Antibody side chains against a cyclic nucleotide-binding domain-containing protein

A surface that sets positive and negative charges beside nonpolar side chains poses a chemical problem: a binder must cover the greasy parts while compensating any polar groups it strips of water. Here that surface belongs to a cyclic nucleotide-binding domain-containing protein from Enterobacteriaceae, and the binder is an antibody Fv. Every structure and binding effect described is computed rather than measured.

Target sequence: MFTRKLTITTEWIKLSDVPDRVFIAFRGVIEICESSSVPDDKTPLLRLENEMAIITVDALSWVRVPAESRGNITVYIL

Starting design: VH: QVQLVQSGAEVKKPGASVKVSCKASGYTFTNHGINWVRQAPGQGLEWMGEILPALDVTFYDEKFQGRVTMTRDTSISTAYMELSRLRSDDTAVYYCARFNFFGPNRRSYWGQGTTVTVSS VL: DIQMTQSPSFLSASVGDRVTITCRASQSDDYGFAWYQQKPEKAPKRLIYKVSNLLSGVPSRFSGSGSGTEFTLTISSLQPEDFATYYCQQEFNTLQTFGQGTKLEIK

This is the structural model for those sequences.
């Protein structure tokens, strides 16, 4: 079992390059969307705010912290 | 009714270790981090570190790195803090706490405190 | 990592006074900023989260403000039960820091 971690900033980032679904865990506020290319201001997104959440993402998933955030968060990829 | 119930007071000699337990109830243990905070007599609150029980991931304040170990047993909803190579200035009340900075419930929850006395 | 400077360390005031306690942080995120009250021989109690939001049951004479690197706790009309020590707290990039505390004595 090789859990890895990644720092999420206000910039959109992909967490997986494979089509398979992977689990991620986080604490804090993230924004997530599905897109074939880098999201823009018209791309629908969800904002999640949790003390601890485990969700799934795939190769179309993009994540960031909200643009107004002054801090980063750590996401754990399981 | 979130509760954090800690183990009883400890008296230790310099050089020993102490392990304090914190049993959680009234919520899903893996949904929140458990923090450890100490307070020496007449002094302020000093954050020691946090464990994320879902992931078994720990974050330690630099001051305690190398002397502190935080663990948990999810089957009994219990977190542990072990501080090694004790010295007299480790005499303090040790609290476990659940800090809620996100989501709908922003209330903090604290254990009753565990007094650890280190005396020669 | 995060440096938190709380002032004053000690404050003596009369019932009815307006008091202000200041906390400066070297880095901050409003999501992770809170104020606590601690009475003797008790665990701390959170009063305010996210800079300015009062928890339910906290009297309205308490208020919080600030942003960036400077935050304040104000008690608009001090009451005898407000004798306590007050702490700011910041969570930033997984680390936590408390201010050193302000002991408020009512005279």

The prefixes H: and L: mark the antibody's heavy and light chains, each numbered sequentially, and residues without a prefix belong to the target. Each mutant is made from, and compared with, the best design so far, called the working design.

Problem: H:Gly103, in CDR-H3, makes a backbone hydrogen bond to Glu49. What does H:G103W do?

Solution: It is predicted to impair binding, so glycine stays. The mutant cannot be placed reliably on the target, but the loop may need glycine's flexibility or small size to bring its backbone up to Glu49.

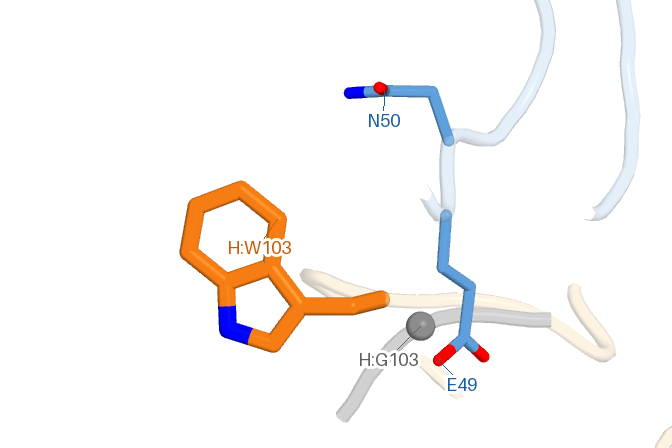
H:G103W beside Glu49 and Asn50, with the old side chain in gray, the new one in orange and target residues in blue. The close-ups each come from a single predicted structure, whose polar contacts are dashed; some don't hold up in repeat predictions, and the text doesn't count them.

Problem: H:Phe102 lies against Arg27, Gly28, Val29, Glu49, Asn50 and Glu51, with a backbone hydrogen bond to Glu51. How does H:F102L fare?

Solution: Binding is predicted to be greatly impaired, and phenylalanine is kept. No trustworthy bound structure emerges. Leucine is also hydrophobic, so the missing ingredient is probably the broad, flat ring that spans both stretches of target chain.

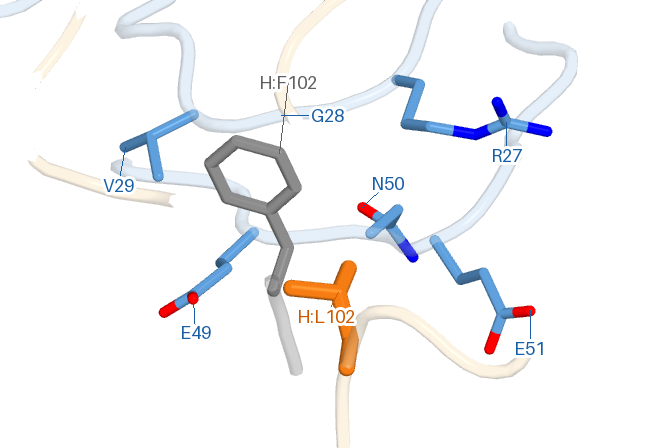
H:F102L with Arg27 to Val29 and Glu49 to Glu51.

Problem: H:Phe99 in CDR-H3 only grazes Glu51, and L:Asp30 in CDR-L1 has no lasting target contact. What follows from H:F99W together with L:D30G?

Solution: The pair is predicted to impair binding and is dropped. Its contacts are uncertain. Tryptophan might crowd one loop or glycine loosen the other, but their effects cannot be separated.

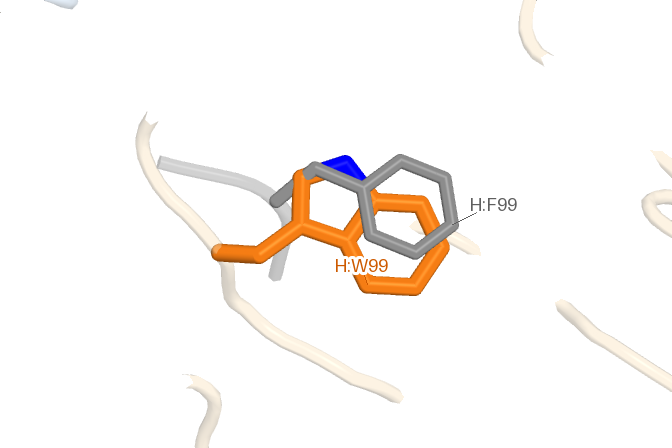
H:F99W, with no target residue near enough to draw.

Problem: In CDR-H3, H:Asn100 brushes Glu51, while H:Phe101 makes a backbone hydrogen bond to it. What happens with H:N100R plus H:F101N?

Solution: The prediction is severely impaired binding, so neither is retained. The complex cannot be modelled with confidence. Although arginine could in principle pair with Glu51, either replacement may disturb the loop shape that aligns the backbone bonds.

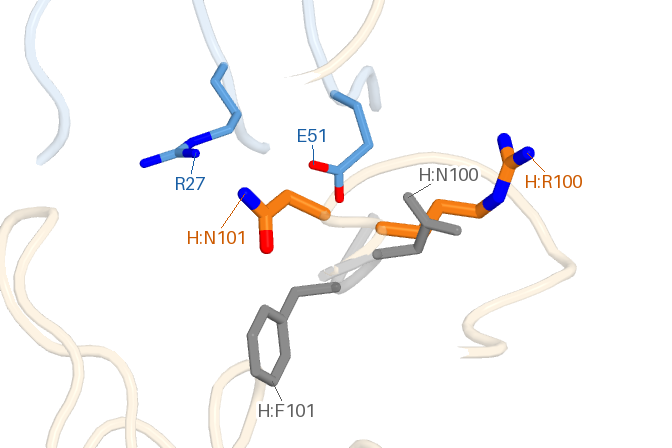
H:N100R and H:F101N laid onto the working design's pose, near Arg27 and Glu51.

Problem: H:Asn31 in CDR-H1 lightly touches Glu51 and Met52, and H:Asn100 skims Glu51. How do H:N31I and H:N100Y perform together?

Solution: They are predicted to impair binding greatly, and the working design stands. There is no dependable pose to inspect. One or both asparagines may support loop structure in a way that bulkier, less polar residues cannot.

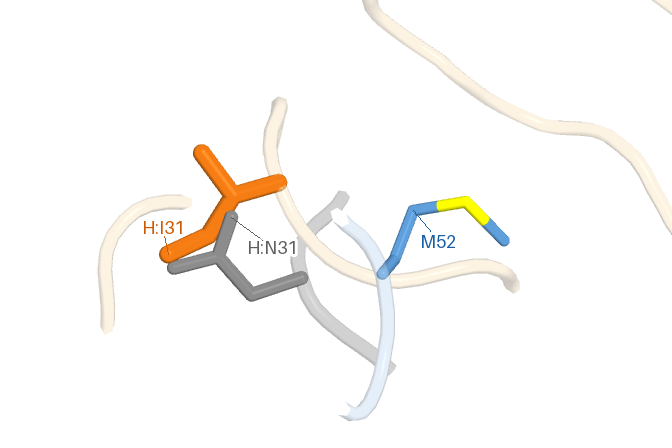
H:N31I next to Met52.

Problem: H:Thr30, in CDR-H1, makes marginal contact with Met52. Does H:T30M change anything?

Solution: Predicted binding is about the same, and threonine remains. Methionine meets Met52 just as faintly, which suggests that this position is too peripheral for its extra length to matter.

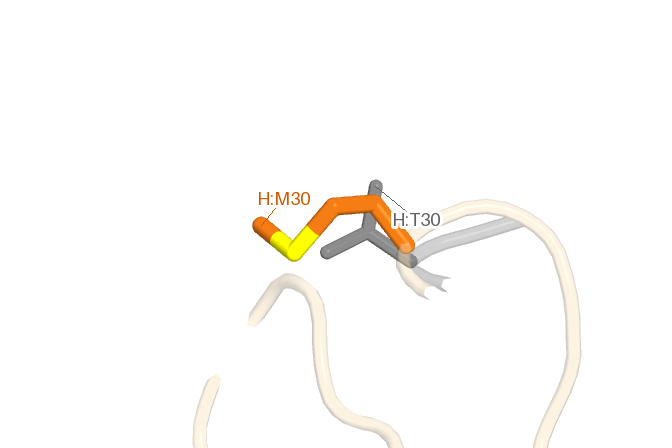
H:T30M, with no target residue close enough to show.

Problem: L:Asp29, in CDR-L1, sits at the fringe of Ser69, Arg70 and Gly71. What is the effect of L:D29W?

Solution: The replacement is predicted to leave binding essentially unchanged and is not adopted. Tryptophan only skims the same target loop, so its ring probably buries little surface.

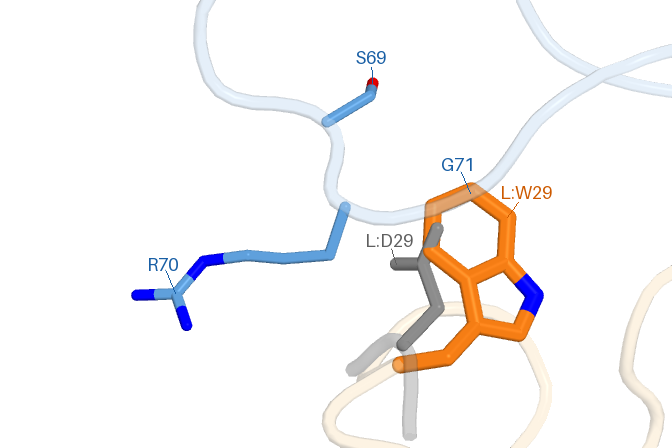
L:D29W alongside Ser69, Arg70 and Gly71.

Problem: L:Glu91, in CDR-L3, is just within reach of Arg27. What does the charge reversal L:E91K do?

Solution: It is predicted to improve binding and enters the working design. Lysine puts a positive charge close to the positive Arg27, which would normally be unfavorable. The contacts do not explain this gain.

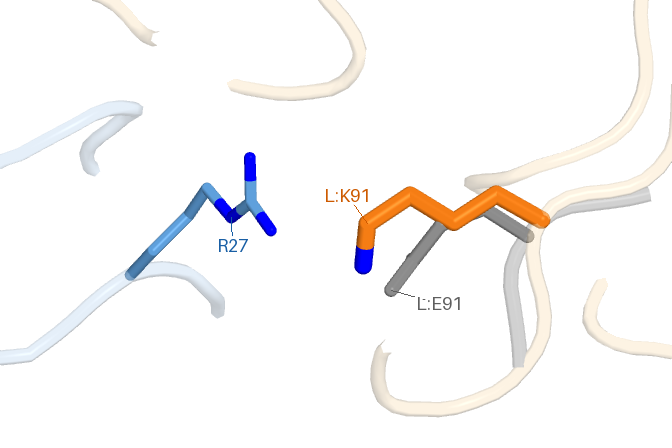
L:E91K near Arg27.

Problem: H:Leu52 in CDR-H2 rests on Met52, and H:Asn100 grazes Glu51. What comes of combining H:L52D with H:N100T?

Solution: This mutant is predicted to impair binding sharply and is set aside. No reliable arrangement of the complex is found. Putting a carboxylate against methionine is plausibly costly, though the loss of H:Asn100 could also be responsible.

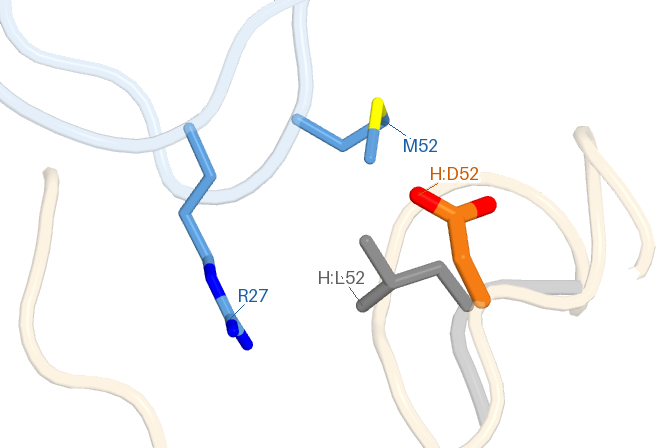
H:L52D laid onto the working design's pose, with Arg27 and Met52.

Problem: In the working design, H:Leu55 of CDR-H2 contacts the strand residues Ala25 and Tyr76. How does H:L55V compare?

Solution: Binding is predicted to improve, and valine is carried forward. It touches Tyr76 but not Ala25. Elsewhere, H:Val57 gains contact with Phe2 and L:Lys91 with Arg27, while L:Phe92 leaves Gly71 and L:Asn93 loses its hydrogen bond to the Asn72 backbone. The shorter side chain may let CDR-H2 settle more comfortably.

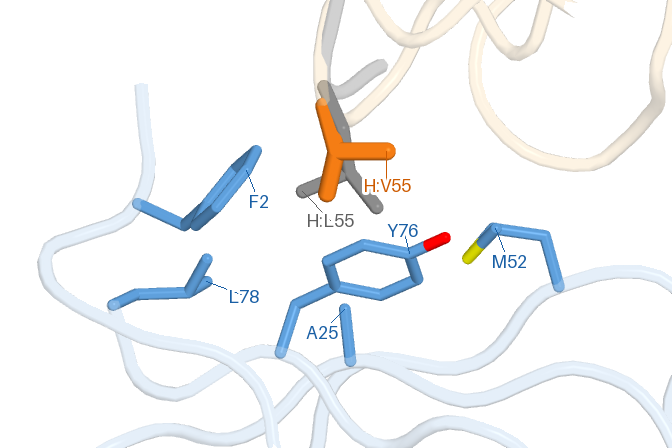
H:L55V among Phe2, Ala25, Met52, Tyr76 and Leu78.

Problem: H:Leu52 still lies against Met52. What is the result of H:L52F?

Solution: Phenylalanine is predicted to impair binding greatly, so leucine stays. The ring reaches Arg27 as well as Met52, and CDR-L3 gains contacts from Arg70 to Asn72. However, H:Ala54 parts from Met52, H:Val55 from Tyr76, and H:Phe102 loses its packing against Glu51. The added bulk seems to lever the heavy chain out of position.

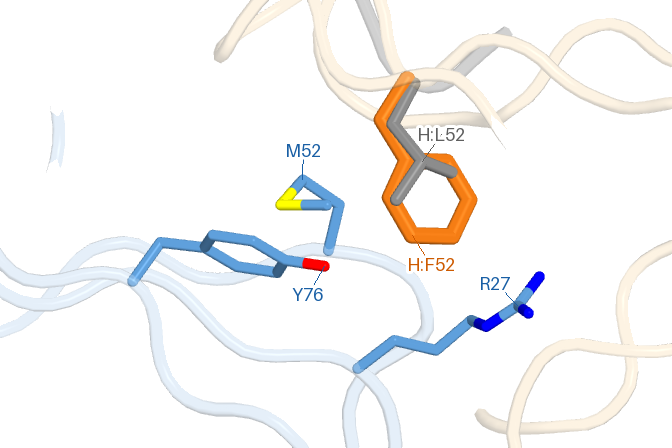
H:L52F with Arg27, Met52 and Tyr76.

Problem: L:Ser28, in CDR-L1, forms a hydrogen bond with Arg70. What happens with L:S28I?

Solution: Little change in binding is predicted, and serine is retained. Isoleucine merely brushes Arg70, and L:Lys91 no longer rests against Arg27. The lost hydrogen bond may be worth little because water can take its place.

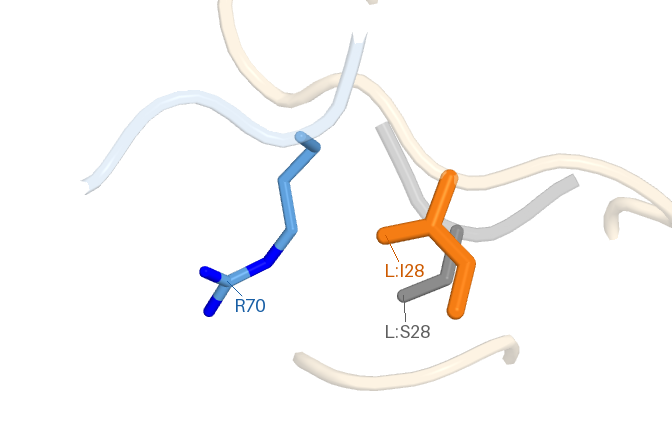
L:S28I beside Arg70.

Problem: H:Val55 sits against Tyr76. How does the design respond to H:V55F?

Solution: Predicted binding is heavily impaired, and valine keeps its place. Phenylalanine touches Ala25, Met52 and Tyr76, and H:Asn100 and L:Phe92 gain contacts, but H:Val57 loses Phe2 and L:Lys91 loses its packing with Arg27. Valine ranks above both leucine and phenylalanine, suggesting limited room here, even though the larger residues touch more of the target.

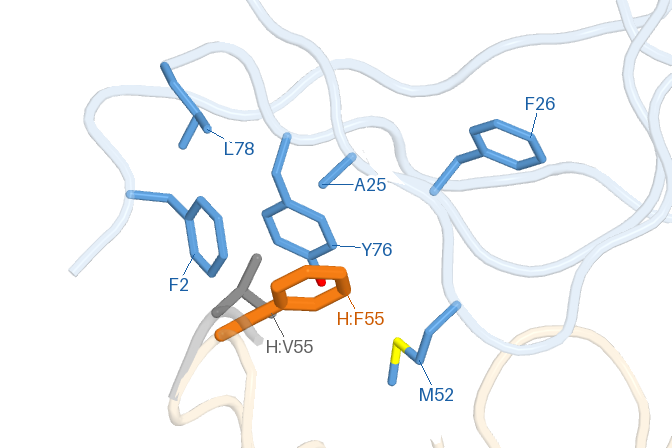
H:V55F among Phe2, Ala25, Phe26, Met52, Tyr76 and Leu78.

Problem: H:Glu50, in CDR-H2, forms a salt bridge with Arg27 but also lies near the negative Glu51. What does H:E50Q do?

Solution: It is predicted to impair binding severely, so glutamate remains. The mutant's placement is uncertain. Because glutamine keeps nearly the same shape without the charge, attraction to Arg27 probably outweighs repulsion from Glu51.

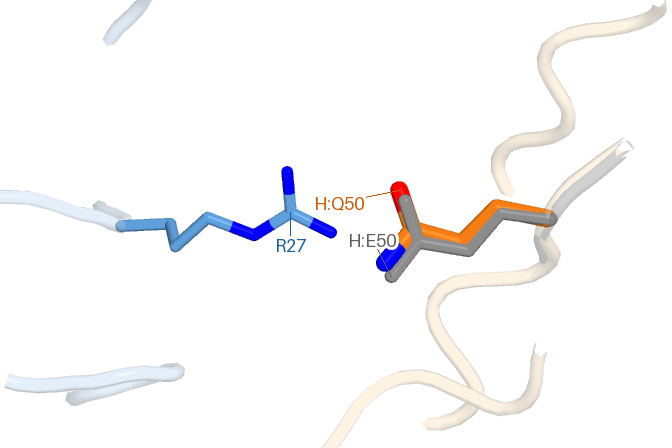
H:E50Q laid onto the working design's pose, beside Arg27.

Problem: L:Lys91 leans on Arg27 despite their like charges. What follows from L:K91D?

Solution: Binding is predicted to stay about level, and lysine is kept. Aspartate forms a salt bridge with Arg27, and L:Phe92 gains Arg70 and Gly71, but H:Glu50 loses both its own bridge and its proximity to Glu51. One bridge may simply substitute for another. With aspartate matching lysine and lysine beating glutamate, charge alone cannot explain this position.

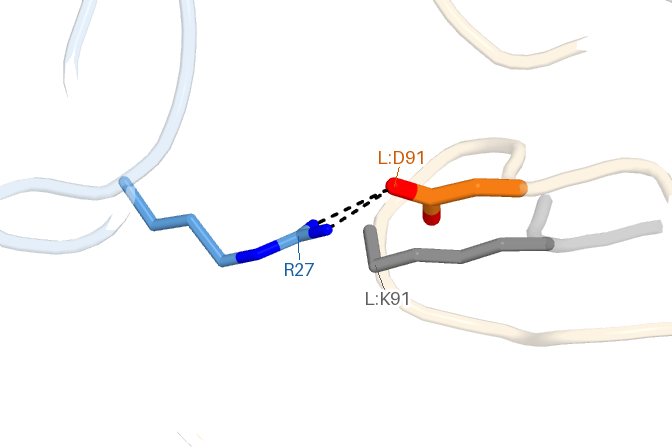
L:K91D near Arg27.

Problem: H:Phe102 covers Arg27 to Val29 and Glu49 to Glu51, while L:Thr94 in CDR-L3 has no consistent target contact. What is the effect of H:F102Y with L:T94D?

Solution: Together they are predicted to improve binding, and both join the working design. Tyrosine preserves the ring's contacts and the backbone bond to Glu51, while L:Asp94 adds a salt bridge to Arg27 alongside that of H:Glu50. L:Phe92 gains Arg70 and Gly71, L:Asn93 regains its bond to Asn72, H:Glu50 is no longer close to Glu51, and L:Lys91 stops packing against Arg27. The added bridge is a plausible contributor, but neither replacement is tested alone.

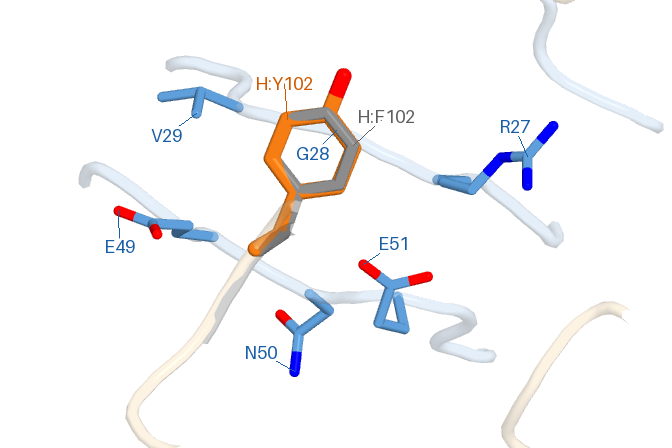
H:F102Y with Arg27 to Val29 and Glu49 to Glu51.

The best design overall carries H:L55V, H:F102Y, L:E91K and L:T94D. This set is predicted to improve binding greatly over the start, and the interface is modelled with confidence.

Final design: VH: QVQLVQSGAEVKKPGASVKVSCKASGYTFTNHGINWVRQAPGQGLEWMGEILPAVDVTFYDEKFQGRVTMTRDTSISTAYMELSRLRSDDTAVYYCARFNFYGPNRRSYWGQGTTVTVSS VL: DIQMTQSPSFLSASVGDRVTITCRASQSDDYGFAWYQQKPEKAPKRLIYKVSNLLSGVPSRFSGSGSGTEFTLTISSLQPEDFATYYCQQKFNDLQTFGQGTKLEIK

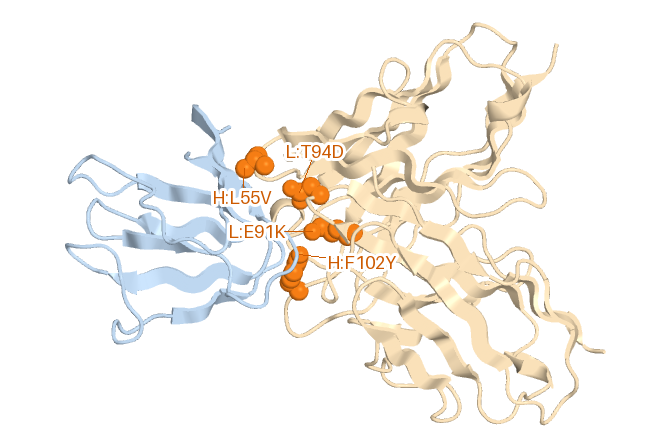
The whole final complex, with the target in pale blue, the binder in pale orange and side chains that differ from the start as orange spheres.

Against this target, the predictions favor an aromatic ring at H:102, spanning Arg27 to Val29 and Glu49 to Glu51, with glycine beside it at H:103. Backbone hydrogen bonds tie this loop to Glu49 and Glu51. Arg27 is best met by an acidic side chain at H:50, and the top design adds another at L:94. At L:91, lysine and aspartate serve about equally.

Over Met52, Tyr76 and Phe2, the predictions favor modest aliphatic side chains: leucine at H:52 and valine at H:55, accompanied by H:Val57. The model also places H:Arg106 and L:Tyr31 on Glu49, H:His32 on Glu51, and L:Phe92 and L:Asn93 on the Arg70 to Asn72 loop, although no mutant probes these positions.

The changes to avoid are aromatic bulk at H:52, H:55 or H:103, loss of the ring at H:102 and loss of the charge at H:50. Replacing H:Asn100 deserves caution, since every mutant that does so fares far worse, though always with a second replacement present. Larger hydrophobic residues at the peripheral H:30, L:28 and L:29 bring no predicted benefit.